# Mutational analysis of a minibinder against phosphoribosyl-AMP cyclohydrolase

The target is phosphoribosyl-AMP cyclohydrolase from Nesterenkonia, an enzyme of histidine biosynthesis. Its sequence, which may represent one domain, is: MSSSEETETAETPEPSTPEPSSPESEQPGSVFEAVRFNADGLVPVITQDAETSEVLMLAWMNAEALGITLATRQGVYFSRSRQELWRKGATSGNVQHVVSLALDCDGDTVLMRVQQSGPACHTGTTTCFTGREITDA

The binder has 82 residues and three helices, and starts as: QHHLSFDEIFEEYKASFYKLYEKYREEFDKYLEENPDLYERYNEIFKKQAEKLGLSPEAEERINIIIKYILLRKFLKALKAQ

Here is the predicted structure of the unmutated complex.
């Protein structure tokens, strides 16, 4: 028992083998693997101005919208009412250049930080919430 | 909050694709050969949304990888559903 247990300290330049074998399909670097789309195949996206931290809009992505966003660095969303993809600013020129993405703790909401060109809302306001504060009922 | 850069996000996505693709390469390549219209359908969807952007060769590469990964995951779901 000497040494009571011994620790085989002696040899080891070895980094212990990394062992926990994560399932391969859940590797932390894959955005598509980490995102939890809802039963309709959608995830909500909070789009935030990367410089001011203002919340510009909330919209939805399906897997195709997220993929196109990753491929082009442009904000592309899925319209639930029209059932179609749309790229923000494609007509108005008020485009979004993606700076970063983050997920919430459960992976079921995306925070997307963008450099927004011009107003983010089709009504001409900086955000889709500008001027729509709820006051006395 | 972990803010990966855009390029870091895509490189990790690409690495995850190739890790899974290498595991199922023969079966997935055969699936694509037997269903050539699937890639083209997604390519048309992506092209429609990206057409006015003037895509760089790098963006074209990203589109190709993203479409293949979408199809690989659908293939694997179908494979497991039996």
């Amino acid at each position: 028992m000497s040494s009571s247990e011994e620790t085989e300290t002696a040899e080891t330049p070895e980094p212990s083998t990394p062992e926990p074998s994560s399932p391969e399909s859940e590797q932390p670097g894959s955005v598509f693997e980490a995102v939890r789309f809802n039963a309709d195949g959608l995830v909500p996206v909070i789009t935030q101005d990367a410089e001011t931290s203002e919340v510009l809009m909330l919209a939805w992505m399906n897997a195709e919208a997220l993929g196109i966003t990753l491929a082009t660095r442009q904000g592309v969303y899925f319209s639930r009412s029209r059932q179609e993809l749309w790229r923000k600013g494609a007509t108005s020129g008020n485009v979004q250049h993606v700076v970063s993405l983050a997920l919430d703790c459960d992976g079921d909401t995306v925070l997307m930080r963008v450099q927004q060109s011009g107003p983010a809302c089709h009504t001409g306001t900086t955000t889709c919430f500008t001027g729509r504060e709820i006051t006395d009922a | 909050q972990h803010h990966l850069s855009f390029d870091e996000i895509f490189e990790e996505y690409k690495a995850s694709f190739y890790k899974l693709y290498e595991k199922y390469r023969e079966e997935f390549d055969k699936y694509l050969e037997e269903n050539p219209d699937l890639y083209e359908r997604y390519n048309e969807i992506f092209k429609k949304q990206a057409e006015k952007l003037g895509l760089s060769p790098e963006a074209e590469e990203r589109i190709n990888i993203i479409i293949k990964y979408i199809l690989l995951r659908k293939f694997l779901k179908a494979l497991k559903a039996q």

The site centres on a target helix bearing E64, G67, I68, L70, A71 and T72, followed by R73 and Q74 in a loop. Binder helix 1 lies toward the target's F32 and V98–L101 strand, helix 2 reaches its L85–R87 strand, and helix 3 crosses the central helix. All structures and outcomes here are computed predictions, with no assay behind them. Each trial mutates the best design so far, and only improvements are carried forward.

## Trial 1: F46V and R62H

The predicted effect of F46V and R62H on target engagement is a large reduction relative to the starting design. Originally, F46 rests on target G67 and I68, while R62 hydrogen-bonds to the backbone of target A71. Shorter side chains may fail to reach this helix, but the mutant cannot be placed reliably, and neither mutation can be blamed alone.

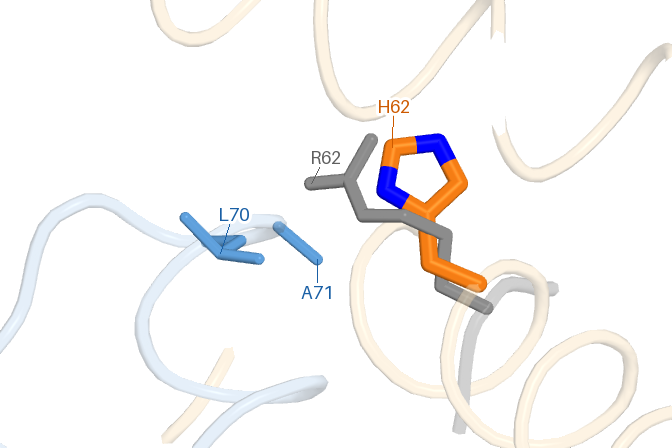
R62H near target L70 and A71, with the old side chain gray, the new one orange and target residues blue. In every panel, a dashed line is a polar contact in that particular model; the text follows the consensus of the predictions, so the two can differ.

## Trial 2: L4K and F6P

After L4K and F6P, predicted binding is greatly improved, and both are kept. L4 only grazes target S100 and L101, whereas K4 forms a backbone-to-backbone hydrogen bond with L101. P6 retains the contacts of F6 with target L70 and V98 but exchanges R73 for L101. The binder shifts, and its E58 gains a salt bridge to target R73. A compact proline at the start of helix 1 may let the preceding loop approach the strand, although the two contributions cannot be separated.

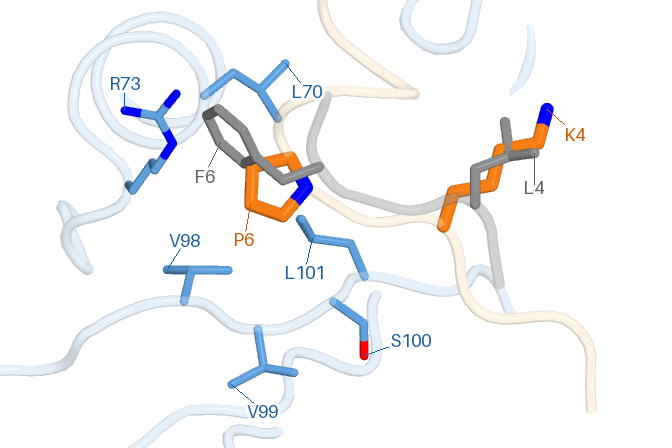
F6P and L4K near target L70, R73 and V98–L101, with the old binder overlaid on the new pose.

## Trial 3: S5V

When it comes to S5V, modelled binding gets much worse. Both residues only brush target V99 and S100, but the binder moves, and P6 trades target L101 for R73. Serine often caps the start of a helix with its hydroxyl, so valine may unsettle this junction.

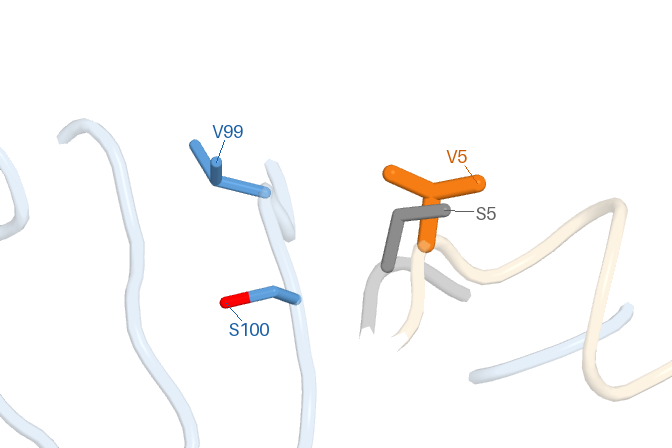
S5V beside target V99 and S100.

## Trial 4: N43R and R62W

N43R and R62W sharply reduce predicted engagement. N43, in helix 2, has no lasting target contact, while R62 lies against target A71 and bonds to the backbone of L70. The mutant has no dependable placement. Tryptophan may be a poor substitute for the flexible hydrogen-bond donor, although N43R could also contribute.

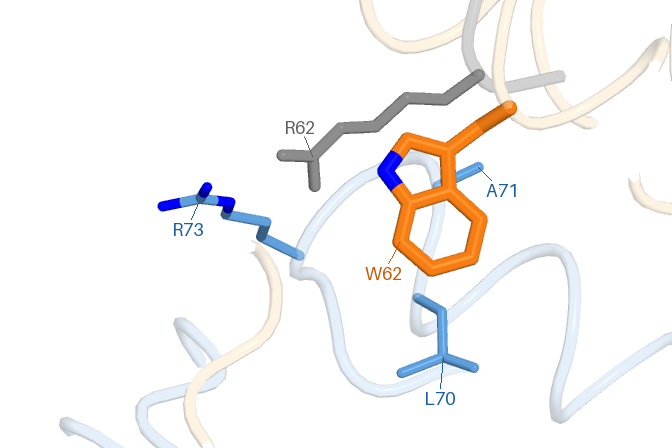
R62W beside target L70, A71 and R73.

## Trial 5: F46P

Binding after F46P is predicted to be weaker. The phenyl ring covers target I68, whereas proline makes no persistent contact. The binder repositions, gaining salt bridges elsewhere but losing that of E58 and the hydrogen bond from R62. Proline probably both removes hydrophobic packing and distorts helix 2.

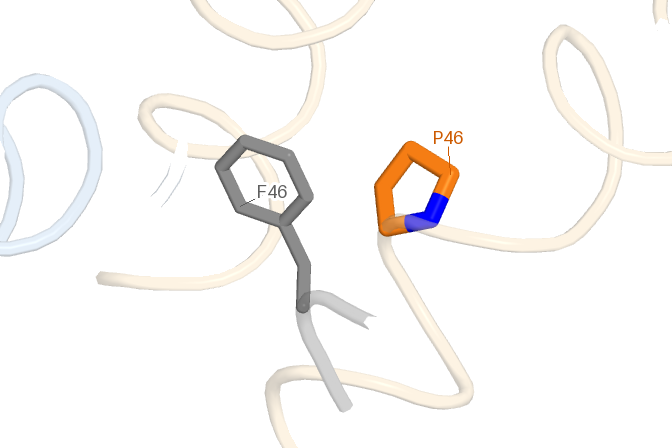
F46P, with the old binder overlaid on the new pose.

## Trial 6: L38M

With L38M, expected binding stays about where it was, and leucine is retained. Although the pose shifts, neither side chain at this helix 2 position engages the target consistently, which may explain the tolerance.

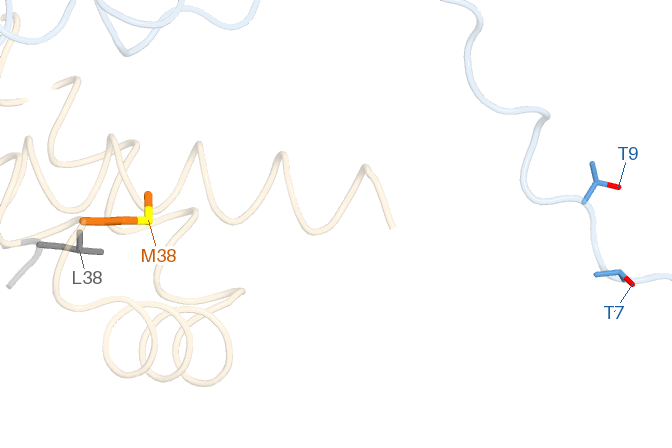
L38M with target T7 and T9.

## Trial 7: Y42G and I45M

The computed effect of Y42G and I45M is a large loss of engagement. Y42 and I45 lightly touch target E64 and L85, respectively. Afterwards, G42 has no stable contact, M45 skims E64, and binder E58 loses its salt bridge. Such light contacts hardly explain the loss; glycine may destabilize helix 2, but it is not tested alone.

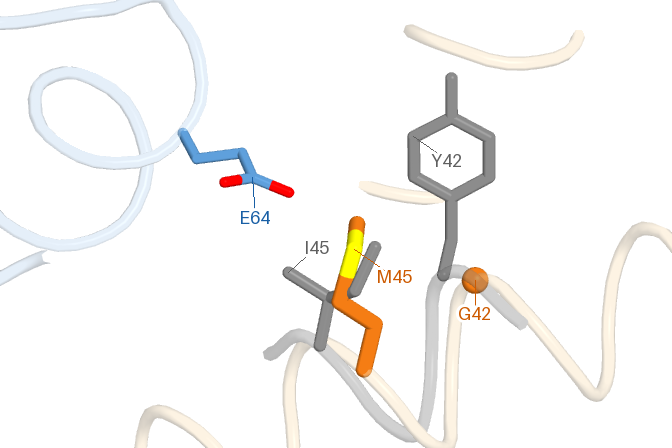
I45M and Y42G near target E64, with the old binder overlaid on the new pose.

## Trial 8: D7T

Following D7T, predicted binding is reduced. The helix 1 aspartate forms a salt bridge with target R73, which neutral threonine replaces with a hydrogen bond. Binder E58 also loses its bridge to that arginine, suggesting that R73 is better served by acidic partners.

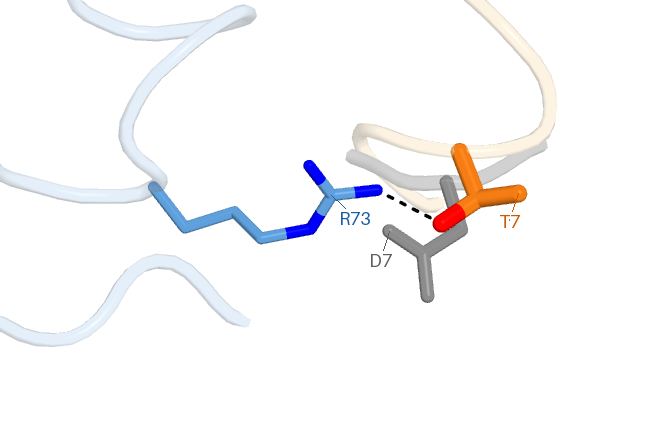
D7T beside target R73.

## Trial 9: L20I and R41I

As for L20I and R41I, modelled binding is essentially unchanged, and neither is adopted. These positions, in helices 1 and 2, lack sustained target contacts before and after mutation, so even removing a charge appears to matter little.

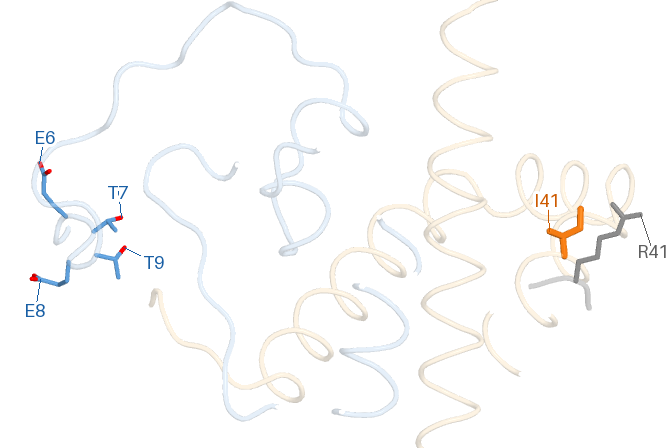
R41I with target E6, T7, E8 and T9.

## Trial 10: Q49K

Q49K lowers predicted engagement relative to the best design so far. From helix 2, glutamine fits against target I68, L85 and W86 and hydrogen-bonds to the backbone of L85 and R87. Lysine instead pairs with target E64. That salt bridge apparently cannot replace an amide, which can both donate and accept hydrogen bonds along a strand edge.

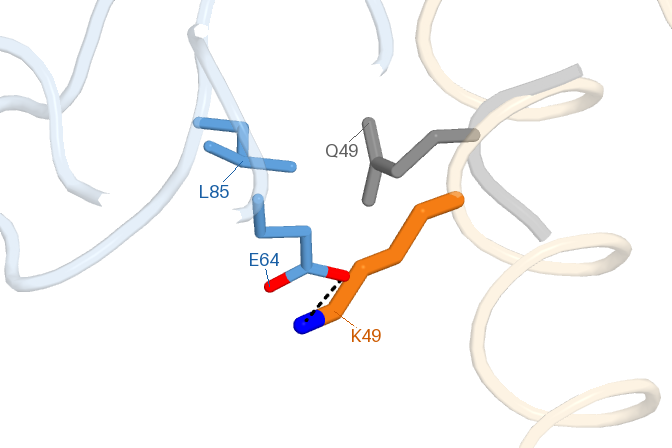
Q49K near target E64 and L85, with the old binder overlaid on the new pose.

## Trial 11: K4V and P6M

Binding after K4V and P6M is expected to be far weaker. Beforehand, K4 pairs its backbone with target L101, and P6 nestles among target L70, V98 and L101. The mutant's placement is too uncertain to assign contacts. Renewed bulk at position 6 may obstruct the approach to the strand, though valine at position 4 could also be responsible.

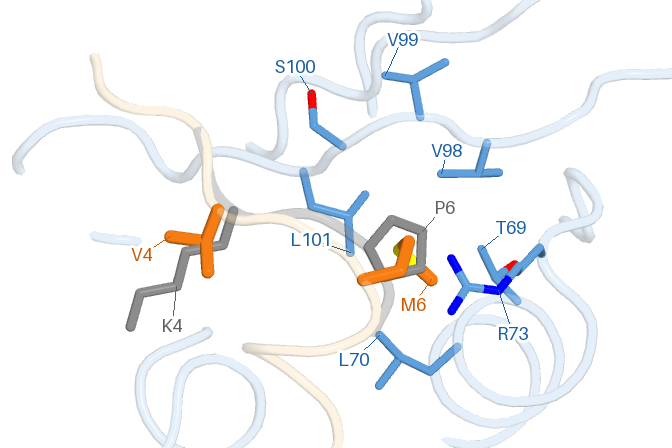
P6M and K4V near target T69, L70, R73 and V98–L101.

## Trial 12: Y13V

When it comes to Y13V, predicted binding gets much better, and the mutation is kept. Both side chains meet target F32 from helix 1. With valine the binder resettles, its Y42 hydrogen-bonding to target E64 and its Y69 to target S30. The smaller hydrophobic residue plausibly preserves packing while letting the other helices seat more favorably.

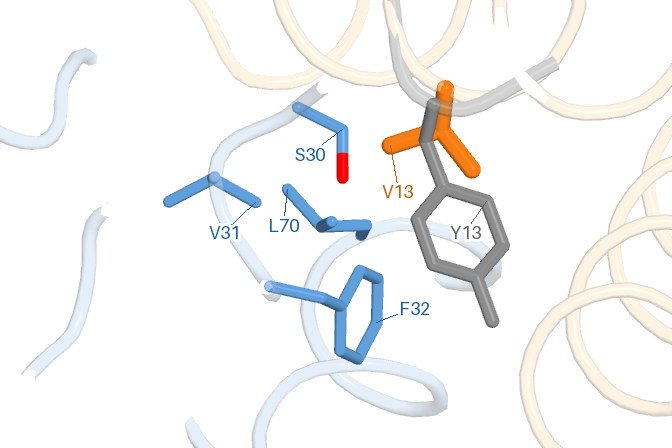
Y13V near target S30, V31, F32 and L70.

## Trial 13: L53Q

The modelled effect of L53Q is reduced engagement. Leucine in helix 2 spans target T72, Q74 and R87, while glutamine retains only Q74. These polar residues also expose carbon atoms, which a branched nonpolar side chain seems to cover better.

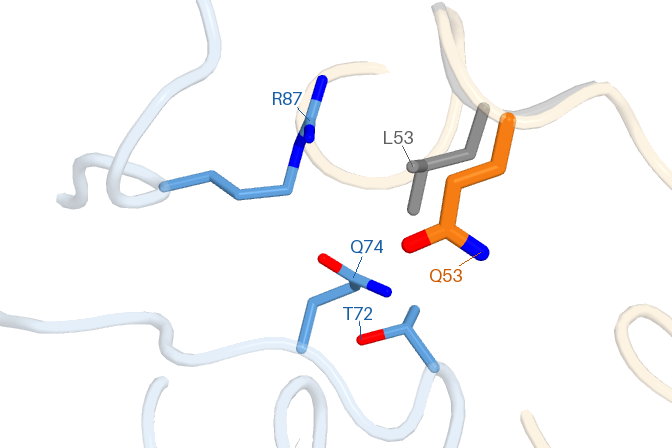
L53Q beside target T72, Q74 and R87.

## Trial 14: E58L

After E58L, predicted binding falls steeply. Leucine removes the salt bridge from helix 3 to target R73 and offers no regular contact in return. Binder Q49 also loses its hydrogen bonds to target L85 and R87, so the charge pair may help position the neighboring helix.

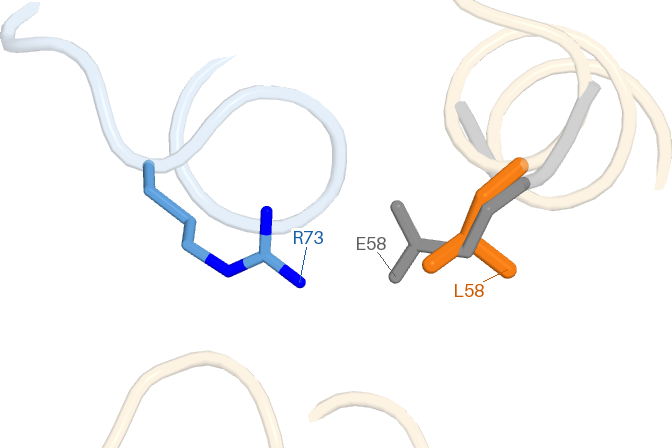
E58L beside target R73.

## Trial 15: I45R

With I45R, computed binding stays roughly level, and isoleucine is retained. I45 scarcely reaches target I68 and L85, whereas arginine lies against L85 and forms a salt bridge with E64. Binder Y42 meanwhile loses its hydrogen bond to the same glutamate, so gain and loss may cancel.

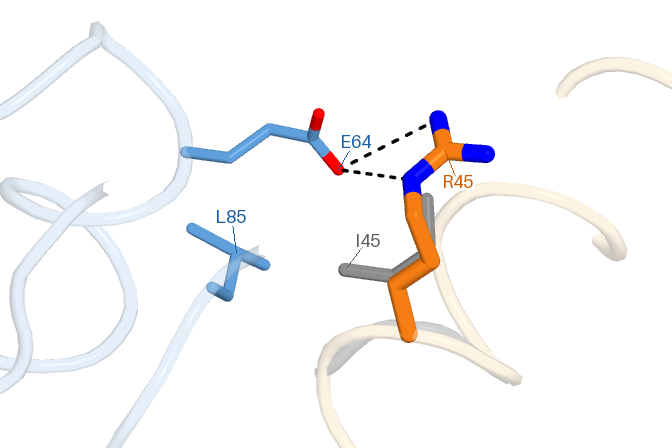
I45R near target E64 and L85, with the old binder overlaid on the new pose.

## Trial 16: P6G and A59I

P6G and A59I improve predicted engagement, and both are kept. Proline's packing against target V98, V99 and L101 gives way to a backbone hydrogen bond with V99, plausibly because glycine has the amide hydrogen that proline lacks. In helix 3, A59 only brushes target A71, whereas I59 rests on T72. Binder F10 gains target L70, although some packing is lost elsewhere. Either mutation, or both, may supply the benefit.

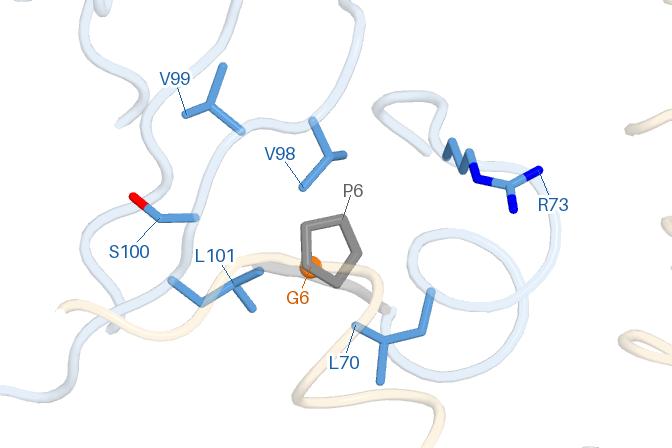
P6G near target L70, R73 and V98–L101.

## The design combining L4K, F6G, Y13V and A59I

The design from trial 16 is the best overall and is predicted to bind far better than the start. Its sequence is: QHHKSGDEIFEEVKASFYKLYEKYREEFDKYLEENPDLYERYNEIFKKQAEKLGLSPEIEERINIIIKYILLRKFLKALKAQ

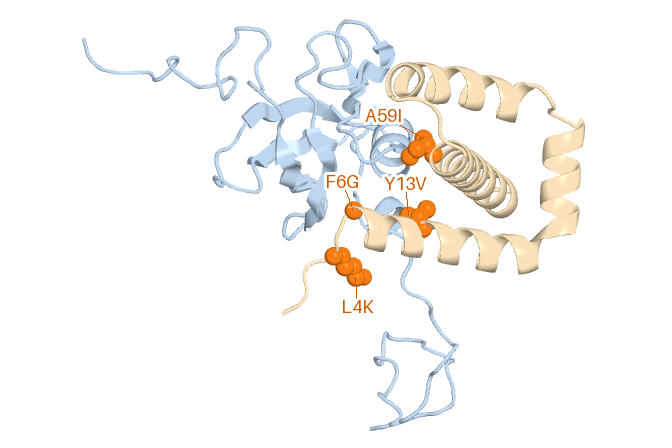
The final complex, with the target pale blue, the binder pale orange and side chains that differ from the start as orange spheres.

The predictions favor acidic residues at binder positions 7 and 58 facing target R73, glutamine at 49 for the backbone of target L85 and R87, and hydrophobic F46 and L53 over target I68 and T72. Against target F32, position 13 does much better with compact valine than with tyrosine. Paired mutations suggest, less firmly, a small residue at 6 for backbone pairing with the target's V98–L101 strand, lysine at 4, isoleucine at 59, and arginine at 62 to reach the backbone of target L70 and A71.

The predictions disfavor replacing binder S5 with valine, neutralizing the partners of target R73, and placing proline, or possibly glycine, in the target-facing part of helix 2. New salt bridges to target E64 bring no predicted gain where they come at the expense of existing hydrogen bonds.